Target, a DUF2383 domain-containing protein from an Acidobacteriota bacterium: MDPAPTRVRERTRRLLGALYREEFRSAAYRAYYRRAREEHLRKMLGTFLDAQARMIGLLQGHLQDLGVQRAGRGVLLRVIRVVGSWVGTLTSLRGRDAILHRIQSEEGRGADHYGDEIDWEGWSEAEKQTLEGHACDQLYQKRWAGRIEDHLKSD

Starting design, a 72-residue minibinder: MLTKKEKKLRRRAEEFHRNKDTNSIERYAIFNEAAEVNDPELIKELAELLGFTVEQILAAKEYYKERFGEEI

Here is the predicted structure of the unmutated complex.
């Protein structure tokens, strides 16, 4: 088998996985945003939602370049969004501290996942730059959430 | 004098360098925190240990300030 088609399939699979994770997180964070009242928390969530929308667009663009025009499956993607929204809503009902803790965990886990992907040698340069950029942003976002948590506790 | 956080960060970078660590996420985690360092000598040391330039760390500092603008 020609190694080039095998690499395209593997890049596609990995990018789809990343897209599904971002869609889940975005659905959860939208649920947090609907319930958040504190000014700094709302500003943070708005910024994170914007970052997620940008990353989703970049992943979709890379997938289009690989021949995937409508990334994700309709049913699977719908299920992912519903589950993400449900998790986000339940976390929101547990209060502000639960939201901040969950966000720090999700940003850290996401950065770790992109870190694992960055080390794979099959990426194009543009794809690698996308993954590196988002991993760095997620590490910063994790620390931002921690600073807000510390700020609100010193109140 | 270095803060407690800055001493810990330097130790992390020294360990990464000593072990010839190839873990990209650890390298970027240290870099991410280095972008918040204000001591120019520490910035230079961290850049050298991680294999970045001082300019890259300073650019990251400006990027995070501009993009996230976090002031609490």
């Amino acid at each position: 088998m020609d190694p080039a088609p095998t690499r395209v399939r593997e890049r596609t699979r990995r990018l789809l996985g990343a897209l599904y994770r971002e869609e889940f997180r975005s659905a959860a964070y939208r649920a947090y945003y609907r319930r958040a009242r504190e000014e700094h928390l709302r500003k943070m969530l708005g910024t994170f939602l914007d970052a997620q929308a940008r990353m989703i667009g970049l992943l979709q663009g890379h997938l289009q370049d690989l021949g995937v025009q409508r990334a994700g499956r309709g049913v699977l993607l719908r299920v992912i969004r519903v589950v993400g929204s449900w998790v986000g809503t339940l976390t929101s009902l547990r209060g502000r501290d639960a939201i901040l803790h969950r966000i720090q965990s999700e940003e850290g886990r996401g950065a770790d996942h992109y870190g694992d992907e960055i080390d794979w040698e099959g990426w194009s340069e543009a794809e690698k730059q996308t993954l590196e950029g988002h991993a760095c942003d997620q590490l910063y976002q994790k620390r931002w959430a921690g600073r807000i948590e510390d700020h609100l506790k010193s109140d | 004098m270095l803060t407690k956080k800055e001493k810990k960060l330097r130790r992390r970078a020294e360990e990464f360098h000593r072990n010839k660590d190839t873990n990209s996420i650890e390298r970027y985690a240290i870099f991410n925190e280095a972008a918040e360092v204000n001591d120019p000598e520490l910035i230079k040391e961290l850049a050298e240990l991680l294999g970045f330039t001082v300019e890259q760390i300073l650019a990251a500092k400006e990027y995070y300030k501009e993009r996230f603008g976090e002031e609490i």

The site is a helical surface on the target, where C136, L139, Y140 and W144 offer nonpolar and aromatic contact among charged residues such as D119, E132, D137, R143 and R147. The binder meets it with helix 2, helix 4 and its C-terminal loop. All structures and binding outcomes here are predictions, with no experimental measurements behind them. Each trial starts from the parent, meaning the best design so far, and only swaps that improve on it are carried forward.

## Trial 1: E70D

Binder E70, in the terminal loop, only grazes target W144. Predicted binding by the E70D variant resembles that of the parent. The backbone of D70 hydrogen-bonds to target K43, and binder R67 picks up contact with target A51. Neither brings a clear benefit, and the length of this peripheral acid seems to matter little. E70 stays.

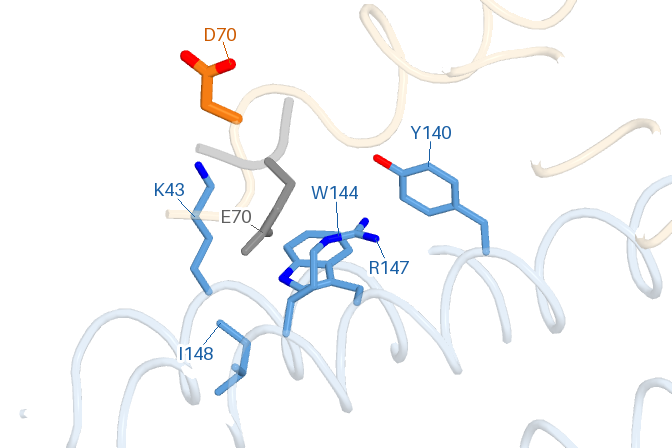
E70D near target K43, Y140 and W144, with the old side chain in gray, the new one in orange and target residues in blue. These views use one predicted model apiece and draw its polar contacts as dashes; the description keeps to bonds found in a majority of the models.

## Trial 2: I25V, E62K and F68A

Binder I25, on helix 2, rests against target A111, G115 and L139. On helix 4, E62 has no lasting contact, while F68 lies against target T47, D137, Y140, Q141 and W144. Modelled against the target, this variant shows a loss in affinity, and no reliable bound structure emerges. Trimming two hydrophobic contact residues is a plausible cause, though the three swaps cannot be separated.

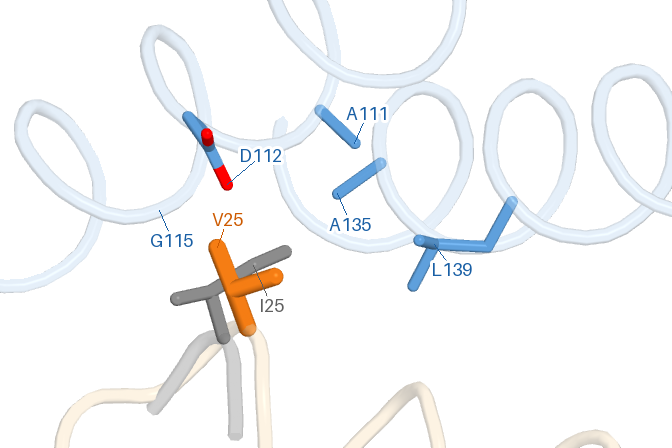
I25V, shown with target A111, G115 and L139.

## Trial 3: I72L

The binder's last residue, I72, touches target I148 and H151. If I72L is made, binding is likely to be comparable. Leucine keeps both contacts and also reaches target H40. The two aliphatic side chains apparently do much the same job, so the parent keeps I72.

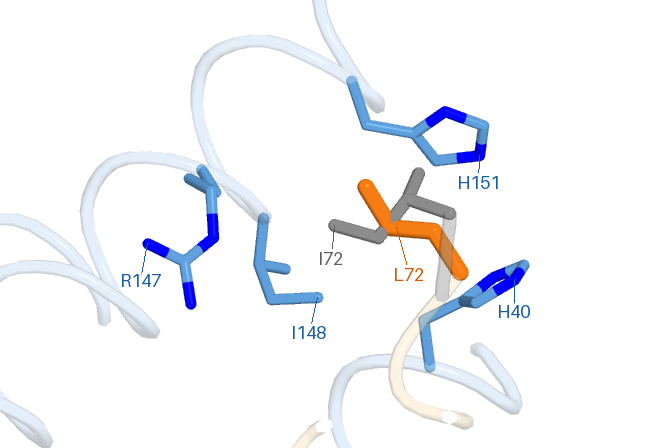
I72L beside target H40, I148 and H151.

## Trial 4: N32E, Y64V and E70V

Binder N32, on helix 2, sits against target L139 and Y140 and hydrogen-bonds to R143 and the C136 backbone. Binder Y64, on helix 4, leans on target Y140, and E70 brushes target W144. Introduce these swaps and what you get is a predicted decline in binding. The complex cannot be modelled with confidence. A charge beside nonpolar surface or the missing ring at 64 could each be responsible.

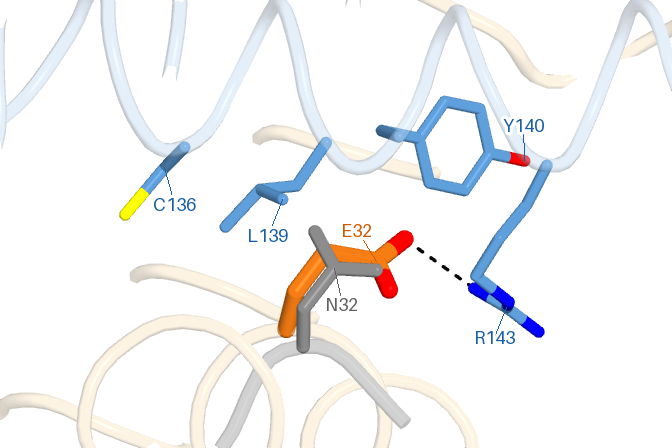
N32E among target C136, L139, Y140 and R143.

## Trial 5: R67E

Binder R67, on helix 4, forms a salt bridge with target D137 but also lies against the positively charged target R54. Computed binding by the R67E variant trails that of the parent, with no dependable pose to inspect. Reversing the charge probably turns attraction to D137 into repulsion, outweighing any relief near R54.

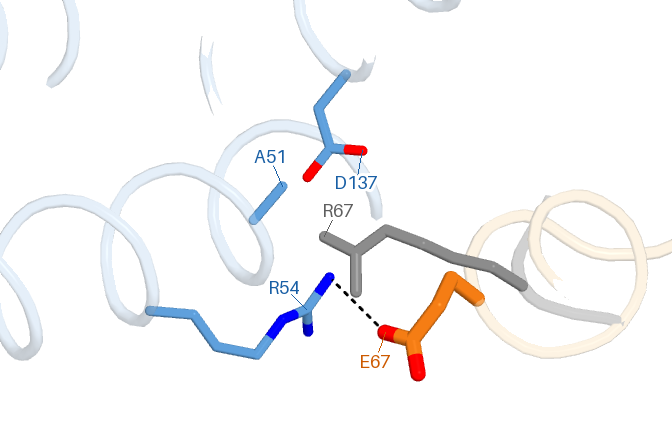
R67E with target A51, R54 and D137.

## Trial 6: F68M

Binder F68 occupies the patch formed by target T47, D137, Y140, Q141 and W144. Variant F68M shows no change in predicted affinity. Methionine touches the same residues, and binder Y64 gains hydrogen bonds to target D137 and the C136 backbone. A large, flexible hydrophobe can apparently stand in for the ring, but with no advantage, F68 stays.

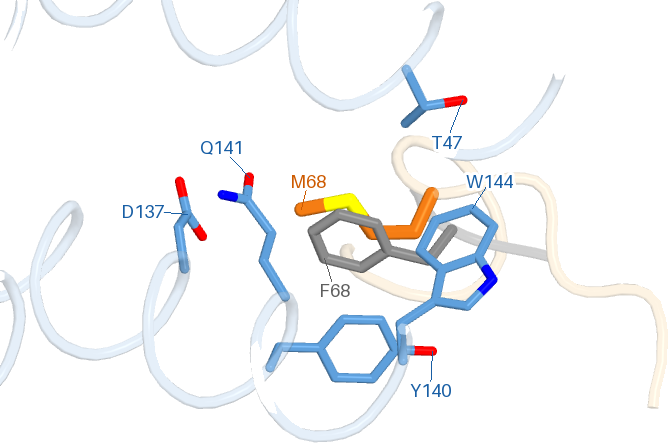
F68M against target T47, Y140, Q141 and W144.

## Trial 7: Y28H, Y64L and E70L

Binder Y28, on helix 2, contacts target E132 and C136 and hydrogen-bonds to the former. Binder Y64 rests on target Y140, and E70 skims target W144. With these swaps, binding is expected to be poorer. No convincing bound arrangement is found, so contacts cannot explain the result. As in trial 4, the ring at 64 is lost, which makes it a suspect without isolating it.

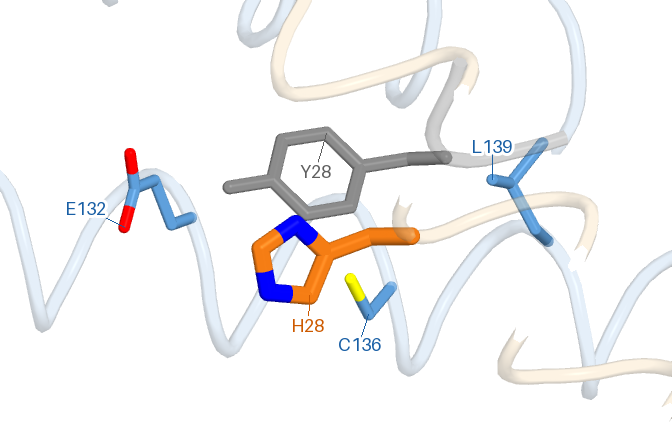
Y28H next to target E132, C136 and L139.

## Trial 8: N32V

Binder N32 holds its polar amide against target L139 and Y140, with hydrogen bonds to R143 and the C136 backbone. Introduce N32V and you get a large improvement in predicted binding. This variant becomes the parent.

Valine gives up those hydrogen bonds and nestles against target C136, L139 and Y140. Other binder residues gain as well: E33 forms a salt bridge with target R143, E36 touches target Y140, and Y64 hydrogen-bonds to the target C136 backbone. The likely lesson is that this spot prefers a compact hydrophobe. An amide must shed water to enter an interface, and its new hydrogen bonds may not repay that cost. This also fits the decline of the variant carrying N32E.

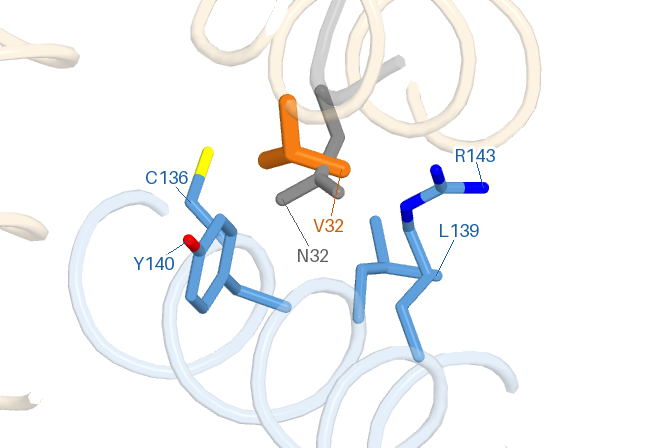
N32V, shown with target C136, L139, Y140 and R143.

## Trial 9: Y64F, F68I and I72W

In the new parent, Y64 touches target Y140 and bonds to the C136 backbone. Binder F68 contacts target T47, F48, Y140 and W144, and binder I72 meets target R147 and H151. Predicted binding by this variant falls far behind that of the parent.

F64 keeps Y140 but loses the hydrogen bond, I68 no longer reaches T47 or F48, and W72 shifts onto target W144 and I148. All three replacements are hydrophobic, so shape or the tyrosine hydroxyl probably matters too, although no single swap can be blamed.

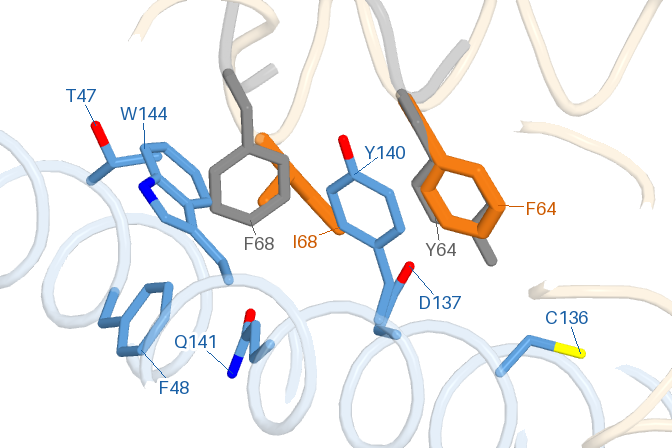
F68I and Y64F, with the old binder laid onto the new pose, near target T47, F48, C136, Y140 and W144.

## Trial 10: F68S

Binder F68 spans target T47 and F48 on one side and Y140 and W144 on the other. For variant F68S, the computed result is a loss in affinity. Serine retains only W144 from that set and adds a backbone hydrogen bond to target K43. Binder E36 and Y63 also lose their packing against target Y140 and D137, respectively. Given that methionine is tolerated in the earlier parent, the position seems to need nonpolar bulk with enough reach.

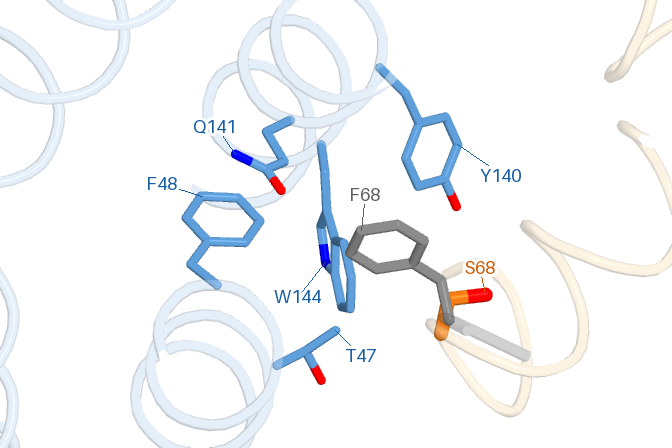
F68S amid target T47, F48, Y140 and W144.

## Trial 11: A29G, E36Y and R67K

On binder helix 2, A29 touches target L139, while E36 contacts target Y140 and forms salt bridges with R143 and R147. Binder R67, still near target R54, pairs with D137 and hydrogen-bonds to Q141. If these swaps are made, binding is predicted to be far poorer. There is no trustworthy model of the complex. Glycine may loosen the helix, tyrosine removes a paired charge, and lysine may not reproduce arginine's bonding geometry, but their shares are unknown.

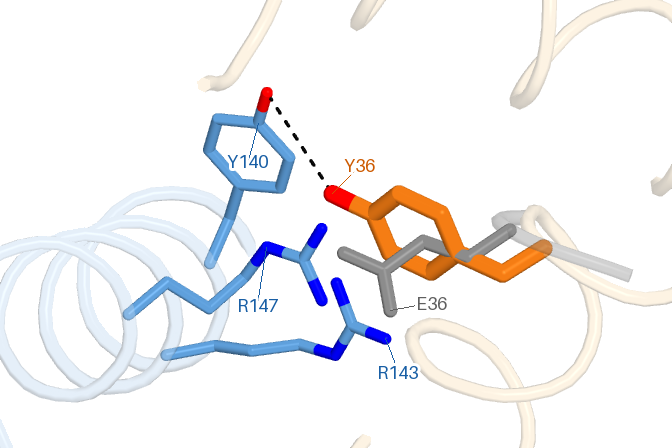
E36Y beside target Y140, R143 and R147.

## Trial 12: S24T

Binder S24, on helix 2, hydrogen-bonds to target D119. Introduce S24T and there is no real shift in predicted binding. Threonine keeps the bond and adds contact with target I118. The shared hydroxyl probably does the useful work, and the parent keeps S24.

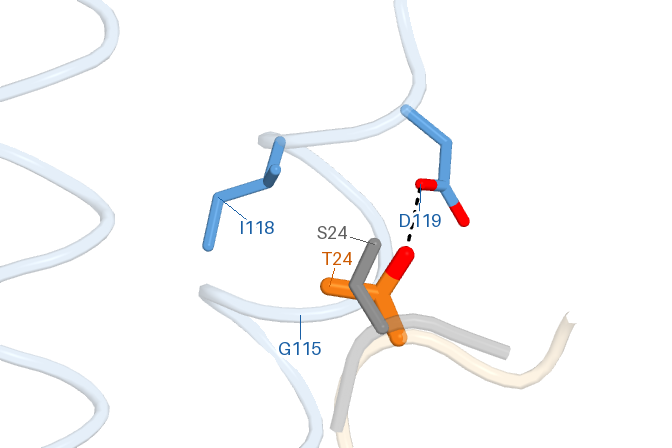
S24T near target G115, I118 and D119.

## Trial 13: K8E, Y28L and E48D

Binder K8, on helix 1, and E48, on helix 3, have no persistent contact with the target. Binder Y28 lies against target E132 and C136, with a hydrogen bond to E132. Modelled binding by this variant surpasses that of the parent, and all three swaps are carried forward.

L28 keeps both packing contacts without the hydrogen bond, and binder S24 now touches target I118. E8 and D48 remain out of steady contact. Y28L is the natural candidate, perhaps because leucine fits better beside C136, but the other swaps could contribute through overall charge or the fold.

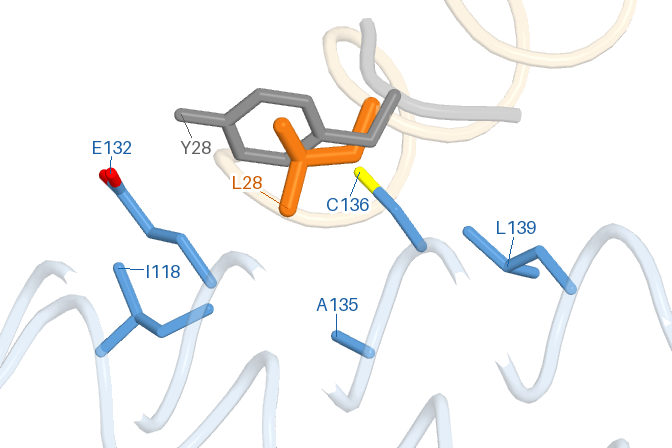
Y28L with target I118, E132, A135 and C136.

## Trial 14: E36L

Binder E36 rests on target Y140 and pairs with both R143 and R147. Variant E36L shows a large loss in computed affinity. Leucine touches R143 but cannot form either salt bridge. Binder E33 also loses its packing on target R143, and binder R67 lets go of target T47 and Q141, although F68 gains Q141. The two arginines probably need an acidic partner here.

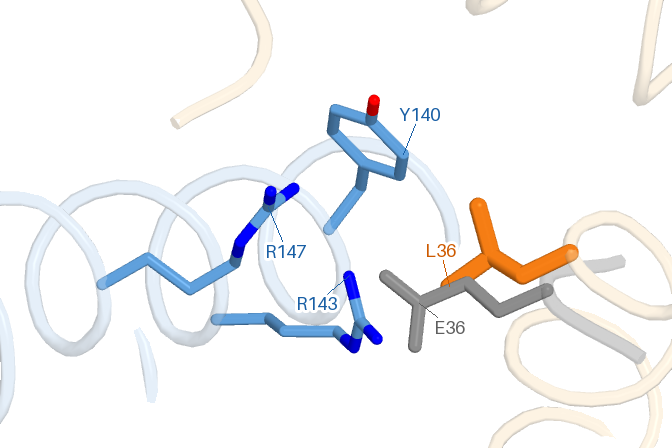
E36L facing target Y140, R143 and R147.

## Trial 15: E36A

This swap cuts the same glutamate, with its contacts to target Y140, R143 and R147, back to a methyl group. If E36A is made, binding is expected to be poorer. Alanine scarcely reaches R143, and binder E33 and I72 lose packing against target R143 and R147, respectively. Both neutral single swaps fall short, which points to the missing charge. Leucine's larger penalty may come from bulk that disturbs neighbouring contacts.

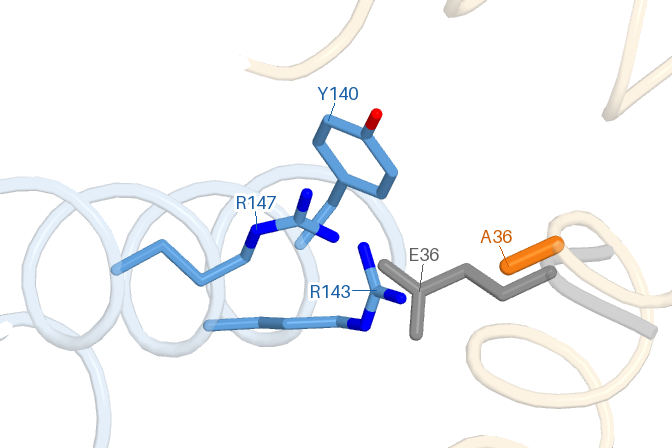
E36A, shown with target Y140, R143 and R147.

## Trial 16: Y64K

In the current parent, binder Y64 lies against target Y140. Introduce Y64K and what you get is a steep decline in predicted binding. Lysine still touches Y140, but binder E36 loses that contact and R67 loses target T47 and Q141. New contacts from binder F68, the E70 backbone and E71 to target Q141, K43 and Y140, respectively, do not compensate. A flexible, charged chain seems a poor substitute for a flat ring.

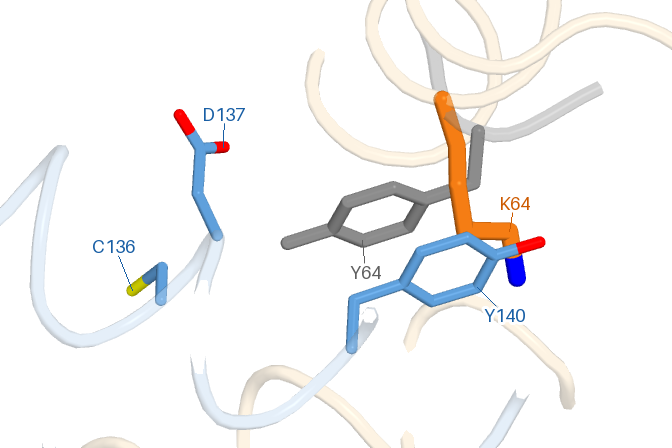
Y64K near target C136, D137 and Y140.

## Trial 17: Y64A

Here the binder ring that rests on target Y140 is removed without adding a charge. Predicted binding by the Y64A variant trails the parent's by a wide margin. Alanine still contacts Y140, yet binder E36 and R67 lose the same contacts as with lysine, and F68 again gains target Q141. The repeated pattern suggests that losing tyrosine is the main problem, perhaps because it holds the surrounding interface in register.

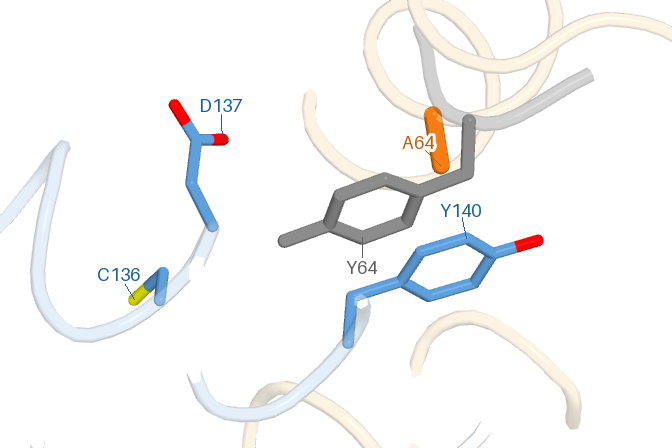
Y64A beside target C136, D137 and Y140.

## The final design

The best design comes from trial 13 and carries K8E, Y28L, N32V and E48D. It is predicted to bind far better than the start, and its interface is modelled with confidence.

Final sequence: MLTKKEKELRRRAEEFHRNKDTNSIERLAIFVEAAEVNDPELIKELADLLGFTVEQILAAKEYYKERFGEEI

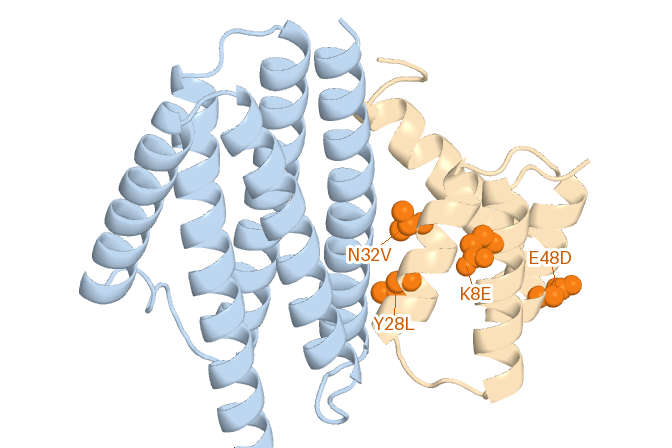
The whole final complex, with the target in pale blue, the binder in pale orange and side chains that differ from the start as orange spheres.

## What this target wants

The predictions favor a nonpolar face on binder helix 2 against target C136, L139 and Y140. Valine at 32 is the clearest gain, while leucine at 28 is supported only as part of a combined change. I25, A29 and F31 complete that face, and serine or threonine at 24 supplies a hydroxyl for target D119.

On helix 4, they favor tyrosine at 64 against target Y140 and a large hydrophobe at 68, with methionine matching phenylalanine in the starting design. The terminal loop accepts conservative swaps at 70 and 72 without predicted benefit.

Around this packing, the predictions favor matched charges: glutamate at binder 36 for target R143 and R147, and arginine at binder 67 for target D137. They argue against neutralizing 36, reversing the charge at 67, shrinking 68 or replacing the tyrosine at 64.